# Fitting a nanobody to a helical face of a PIN-family toxin

A surface that mixes charged and nonpolar side chains poses a double problem. A binder must fit closely against its alanines and leucines, yet leave the neighboring carboxylates with water or a polar partner. The mostly helical site considered here belongs to a putative PIN-family toxin from an alphaproteobacterial toxin-antitoxin system.

Target sequence: MKVVIDTNIFVSAIMNADGAPRQVIRLCLEERLVPLISNALFAEYEDVCGRDTLFDDRFISKEERTALLDAFLSSCLWIPIYYLWRPNLRDEGDNHLVELAVGGGASALITANKRDFAQAELLFPQLEIHTAGEFLIRRKL

Starting nanobody: QVQLVETGGGLVQPGGSLRLSCTASGFTGSIRYGTWYRQAPGKQRELVAVIVVLSGRTNYTDSVRGRFTISRDNTKNMVYLQMNSLKPEDTAVYYCNVNLSTSWGQGTQVTVSS

Structure prediction before any mutation:
Amino acid sequence: MKVVIDTNIFVSAIMNADGAPRQVIRLCLEERLVPLISNALFAEYEDVCGRDTLFDDRFISKEERTALLDAFLSSCLWIPIYYLWRPNLRDEGDNHLVELAVGGGASALITANKRDFAQAELLFPQLEIHTAGEFLIRRKL
Amino acid sequence: QVQLVETGGGLVQPGGSLRLSCTASGFTGSIRYGTWYRQAPGKQRELVAVIVVLSGRTNYTDSVRGRFTISRDNTKNMVYLQMNSLKPEDTAVYYCNVNLSTSWGQGTQVTVSS
Repeated sequence: MKVVIDTNIFVSAIMNADGAPRQVIRLCLEERLVPLISNALFAEYEDVCGRDTLFDDRFISKEERTALLDAFLSSCLWIPIYYLWRPNLRDEGDNHLVELAVGGGASALITANKRDFAQAELLFPQLEIHTAGEFLIRRKL
Repeated sequence: QVQLVETGGGLVQPGGSLRLSCTASGFTGSIRYGTWYRQAPGKQRELVAVIVVLSGRTNYTDSVRGRFTISRDNTKNMVYLQMNSLKPEDTAVYYCNVNLSTSWGQGTQVTVSS
């Protein structure tokens, strides 16, 4: 199953070993989900994982989160995005996630901030937009 | 269900070497992320080493860097820890993990004493 995973899910997965975000990342490492990646999303992952203030070094070191990001990216399917078309979301910073999901044929976009994607649900009704917990329940994972 | 079995522990003198093995089974994918942890009596489990299987990238906690080497066998779903120049402070139960599994093995005891 192809999915797009917002960076806020990966951050949550690192910081909580028992949460739904961690289970989503585990399913990717186990090859039960196929996370899609684009140039824009890759750049966002590198930027976010490099922000030391988002992480508690007592819980996870920079070395460990860098290695885990590398492992997660190794499970990703790379999607070249050539379109200049925009989905016209209110938050233009989130357009690239919808472009990736539609262009790569993802079944779901997994994010902590569903509100940012309400218009995308109307435009692309085949694209499900869920939190990590909702996704796991809906897909019986 | 993921099953993890650690082997290769034992009693060695300071300066000695051991090779730990981790056999992983009960899952449908391949190992993408391998880890070794250790837990000494009265202490929390700590990270020792990580390997990203496809890239071969490794990392180590500072106290073992240059002495320990993590490796894998992609064809056998195995992860290894070569431990050289062992010190008494390396005494612990060693645990592997793969792909952030919620399952844990029983670990393997490493004891370094004269």

All structures and binding outcomes here are computed predictions, not measurements. Numbering runs sequentially along each chain and follows no antibody scheme.

At the start, the binder's CDR1 loop reaches from target E31 to the helix carrying A67 and A71. CDR2 lies along that helix, and CDR3 meets target R22, R26, L29 and L68. Each design modifies the incumbent, the best design so far.

## R57L/L100V

Relative to the starting incumbent, R57L/L100V is predicted to bind far worse. Binder R57 in CDR2 forms a salt bridge with target D70, while L100 in CDR3 rests against target R22, L29 and L68. The substitutions remove a charge and shorten a nonpolar side chain. No reliable pose emerges, and their effects cannot be separated here.

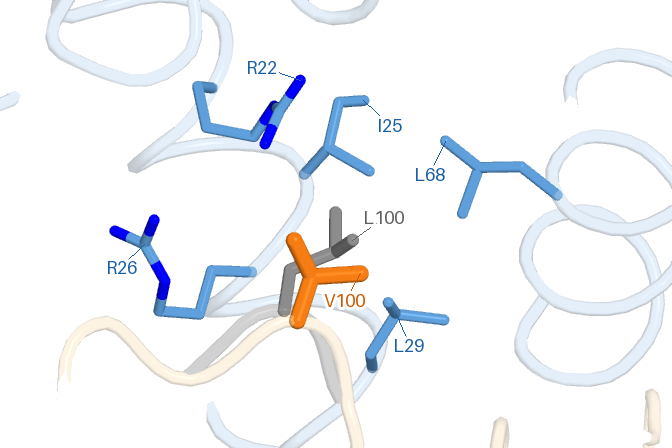
L100V, overlaid on the earlier pose, with the old side chain gray, the new one orange, and target R22, I25, R26, L29 and L68 blue. Throughout, dashed lines are the polar contacts of just the one model drawn; only those that persist from model to model count as bonds in the text.

## R57D/S101R

Bearing R57D/S101R, the binder is expected to bind much less strongly. Aspartate brings a negative charge toward target D70, and arginine replaces a serine that grazes target R26. Either could cause repulsion, but the variant cannot be placed with confidence, so this remains an inference.

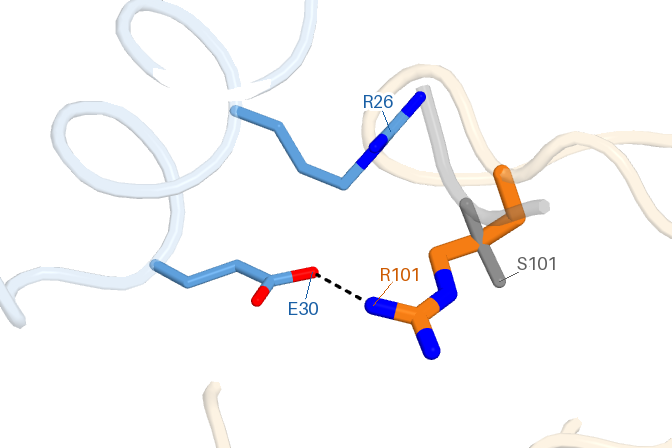
Binder S101R with target R26 and E30.

## S30R

If S30R is tested, it is expected to come out ahead of the incumbent. In CDR1, serine's hydrogen bond to target E31 gives way to a salt bridge and side-chain packing. Arginine's reach and positive charge plausibly suit this acidic loop residue. S30R is carried forward.

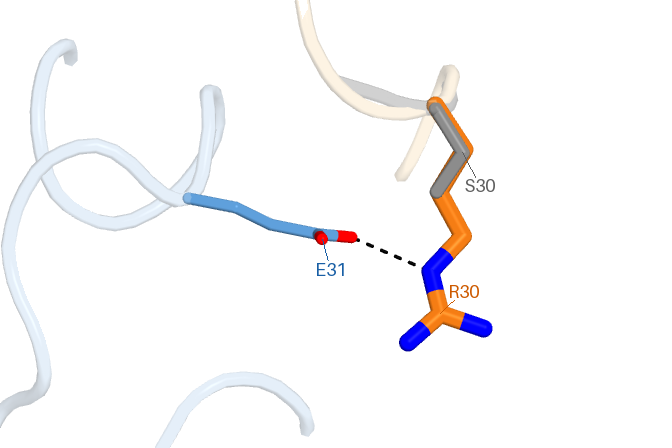
Binder S30R with target E31.

## R32F/L100M

Compared with the incumbent, R32F/L100M has far worse predicted binding. Binder R32 lies against target L29 and S75, pairs with E31 and hydrogen-bonds to S74. Phenylalanine cannot supply those polar bonds, while methionine replaces the branched binder L100 with a more flexible chain. The pose becomes uncertain, and either change could be responsible.

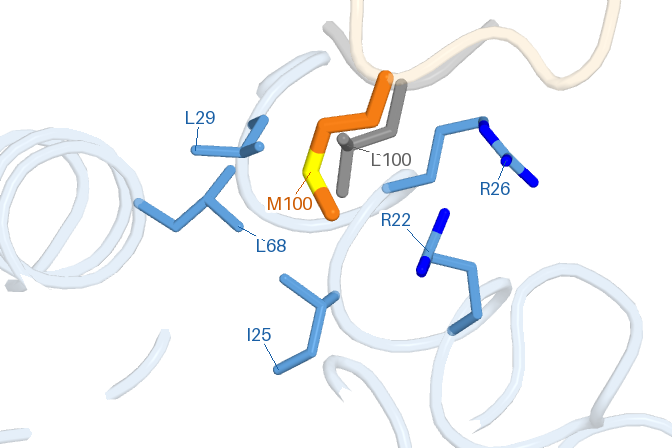
Binder L100M with target R22, I25, R26, L29 and L68.

## L100V

With L100V alone, the binder is modelled to bind much less strongly. Besides its side-chain packing, binder L100 makes a backbone hydrogen bond to target R26. Valine yields no dependable pose. Being shorter and branched nearer the backbone, it may fail to span target L29 and L68. This substitution could by itself account for the R57L/L100V result.

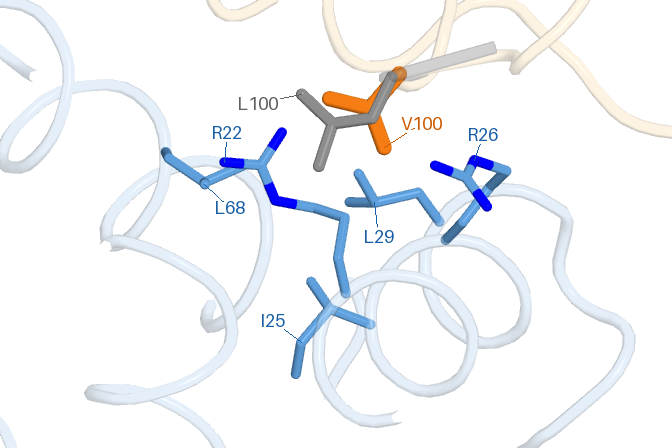
Binder L100V with target R22, I25, R26, L29 and L68.

## Y33F

Y33F should, by prediction, finish far behind the incumbent. Either ring in this CDR1 position sits against target A67, L68 and A71, although with phenylalanine the neighboring binder R32 loses a hydrogen bond to target S74. The hydroxyl appears to matter, but the contacts do not explain so large a drop.

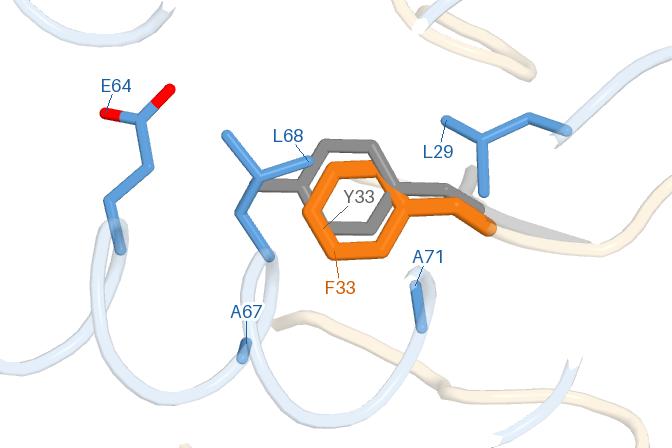
Binder Y33F with target L29, E64, A67, L68 and A71.

## L54V/S55H

Relative to the incumbent, L54V/S55H is predicted to bind better. The incumbent's L54 only brushes target S74, whereas valine settles against it. Binder S55 has no consistent partner, and histidine just reaches target D70. CDR2 may thus fit the helix more closely, though neither substitution earns the credit alone. Both are kept.

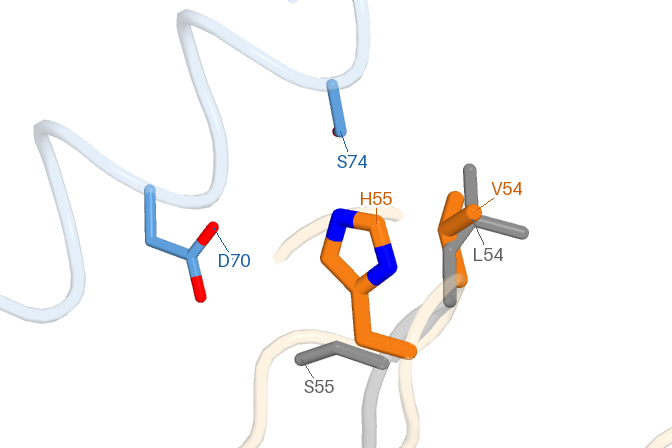
Binder L54V/S55H with target D70 and S74.

## N99L

Carrying N99L, the binder is expected to bind far more weakly. Binder N99 in CDR3 leans on target L29, yet offering that leucine a nonpolar partner leaves no trustworthy pose. Asparagine's polar amide or compact shape may help organize the loop.

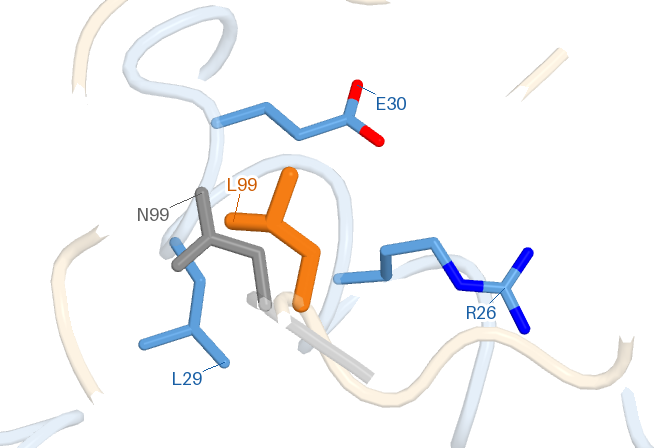
Binder N99L with target R26, L29 and E30.

## V52A

If tested, V52A is predicted to come out ahead of the incumbent. Alanine retains valine's contacts with target A67, D70 and A71. Nearby, binder H55 now presses against target D70, binder R57 meets target T66, and binder N59 hydrogen-bonds to the backbone of target E63. Less bulk apparently lets CDR2 draw closer to the helix. V52A joins the incumbent.

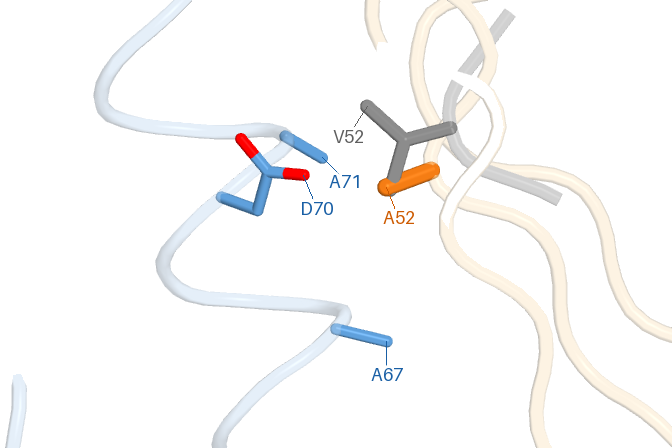
Binder V52A with target A67, D70 and A71.

## R57I

Against the incumbent, R57I is computed to bind about the same. Isoleucine still touches target D70 but gives up arginine's salt bridge to it and the contact with target T66. The ion pair may add little once the cost of shedding water is paid. The incumbent keeps R57.

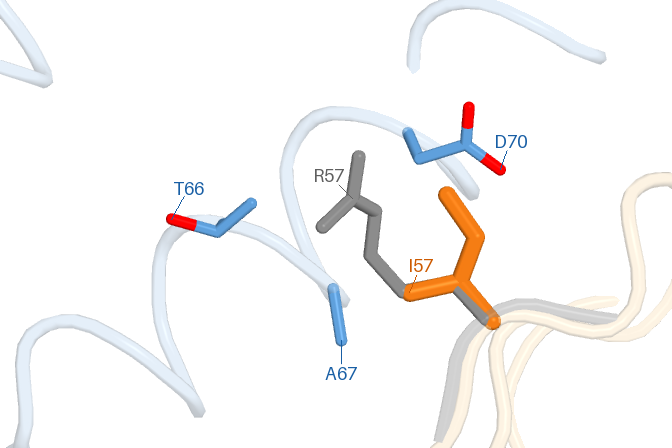
Binder R57I with target T66, A67 and D70.

## Y33F/N99D

Bearing Y33F/N99D, the binder is predicted to bind much less strongly. The ring facing target A67, L68 and A71 loses its hydroxyl, and the residue beside target L29 gains a negative charge. No convincing pose results. Since Y33F alone is already costly, this says little about aspartate.

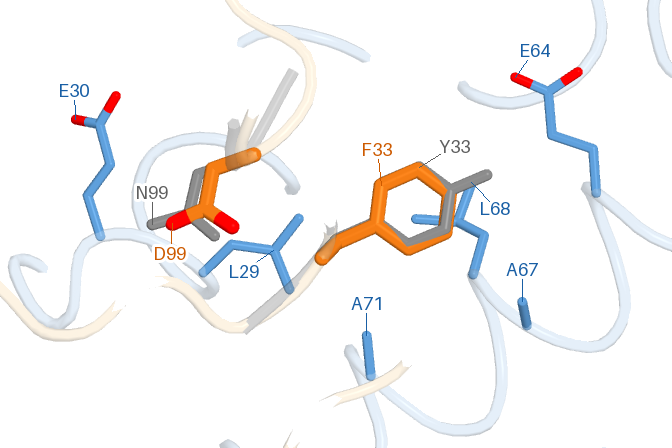
Binder Y33F/N99D with target L29, E30, E64, A67, L68 and A71.

## R32Y/V50N

In a test, R32Y/V50N is expected to finish ahead of the incumbent. Tyrosine preserves arginine's packing with target L29, E31 and S75, swaps the E31 salt bridge for a hydrogen bond, and lies against S74 instead of hydrogen-bonding to it. Binder V50 touches target E64 and A67; asparagine leaves A67 and adds a hydrogen bond to the E64 backbone.

The surroundings adjust too. Binder N99 gains a hydrogen bond to the backbone of target L29, and binder N59 trades its bond to target E63 for contact with E64. Binder R30 loses its salt bridge to target E31, and binder Y33 parts from target A67. The new arrangement seems to outweigh these losses, but the gain belongs to the pair. Both substitutions are carried forward.

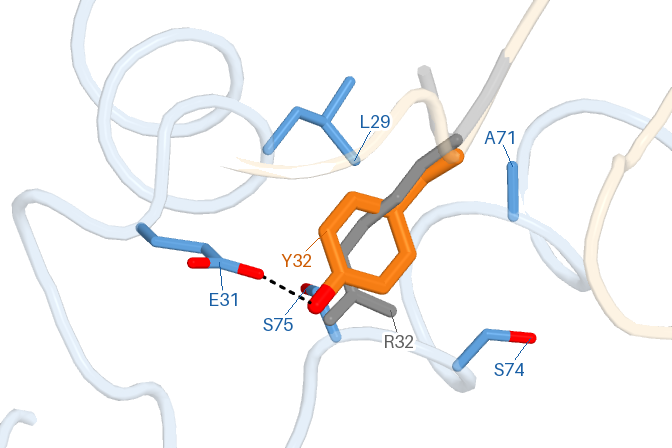
Binder R32Y with target L29, E31, A71, S74 and S75.

## A52N

Relative to the incumbent, A52N is modelled to bind far worse. Binder A52 nestles against target D70 and A71, whereas the asparagine variant has no well-defined placement. A larger, polar group probably fits poorly so close to the helix, consistent with alanine's advantage over valine.

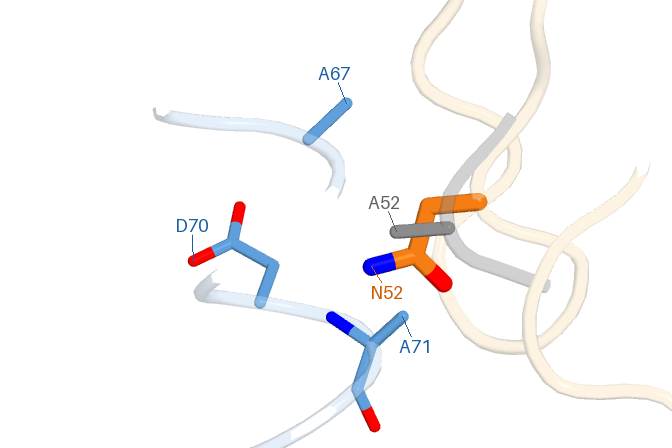
Binder A52N with target A67, D70 and A71.

## A52N/R57K

With A52N/R57K, the binder is expected to bind far more weakly. Here binder N52 touches target A71 and hydrogen-bonds to the D70 backbone. Lysine keeps the salt bridge to target D70 but lacks arginine's packing along T66, A67 and D70. Binder N50 also loses its hold on target E64. A new hydrogen bond, it seems, need not repay disruption nearby.

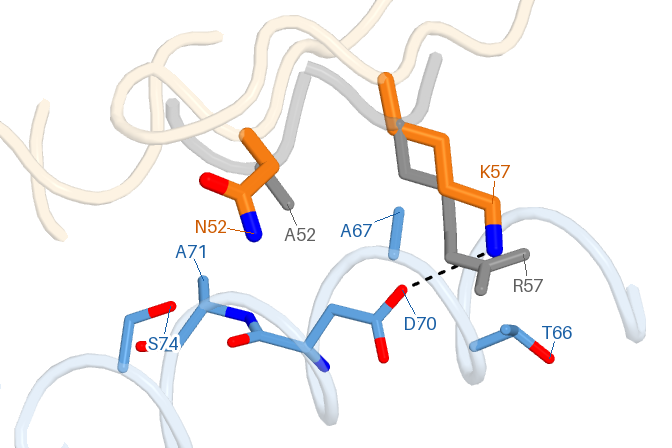
Binder A52N/R57K with target T66, A67, D70, A71 and S74.

## R57L

If R57L is tested alone, it is predicted to come out level with the incumbent. Leucine covers target T66, A67 and D70 as arginine does, without the salt bridge, while binder N50 loses its packing against target E64. As with isoleucine, the charge appears dispensable. The incumbent is unchanged.

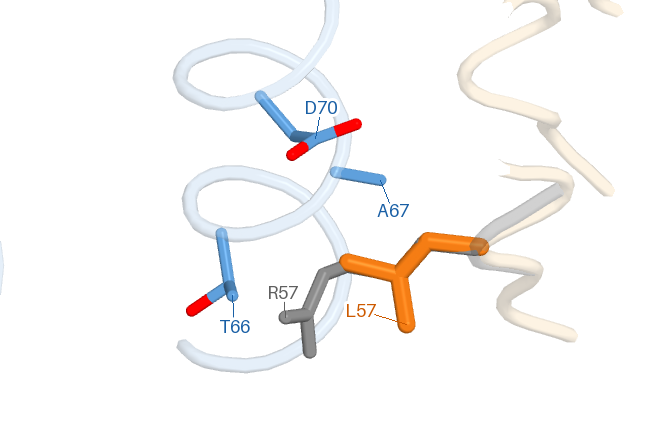
Binder R57L with target T66, A67 and D70.

## V54P

Compared with the incumbent, V54P is predicted to bind far worse. Proline only skims target S74, where valine sits snugly. The backbone of binder V53 gains a hydrogen bond to that serine, but binder H55 loses its hydrogen bond to target D70, and binder N50 detaches from target E64. Proline's constrained backbone may reshape CDR2.

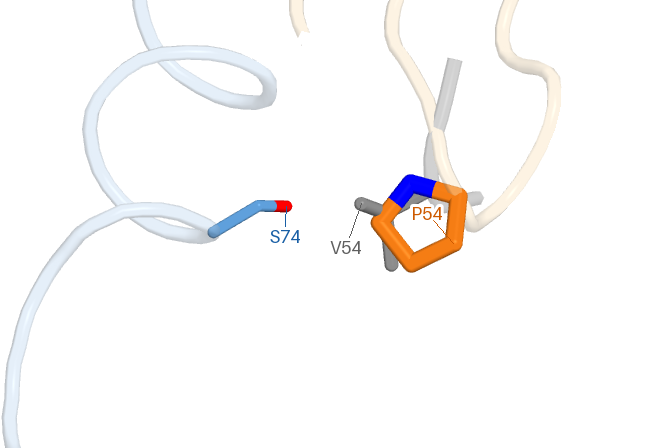
Binder V54P with target S74.

## The resulting design: S30R/R32Y/V50N/V52A/L54V/S55H

The best design overall is the incumbent established by R32Y/V50N. It is predicted to bind far better than the start, with a confidently modelled interface.

Final sequence: QVQLVETGGGLVQPGGSLRLSCTASGFTGRIYYGTWYRQAPGKQRELVANIAVVHGRTNYTDSVRGRFTISRDNTKNMVYLQMNSLKPEDTAVYYCNVNLSTSWGQGTQVTVSS

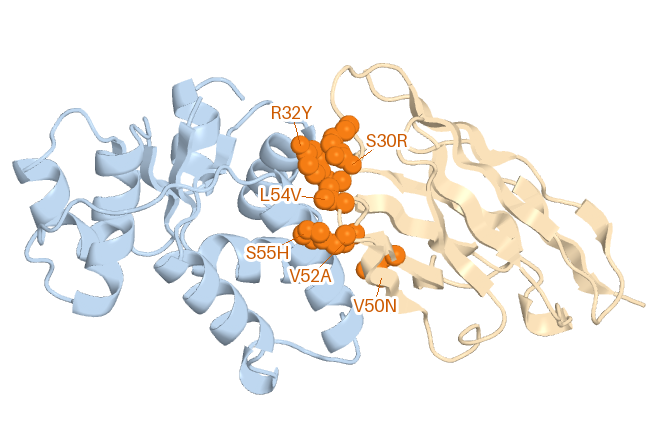
The final complex, with the target pale blue, the binder pale orange and side chains that differ from the start as orange spheres.

## What this target wants

Around target L29 and L68, the predictions favor keeping binder L100, N99 and Y33. Even the modest substitutions L100V and Y33F are best avoided, as is N99L. Near target E31 they favor long side chains with hydrogen-bond donors: binder R30, although its salt bridge does not persist, and Y32. That tyrosine is supported only together with binder N50, whose amide engages the backbone of target E64.

Along the target helix bearing D70, A71 and S74, the predictions favor a small alanine at binder position 52 and the V54/H55 pair. They disfavor asparagine at 52 and proline at 54. Binder position 57 accepts arginine, leucine or isoleucine, which suggests that close fit against this helix matters more there than pairing charges.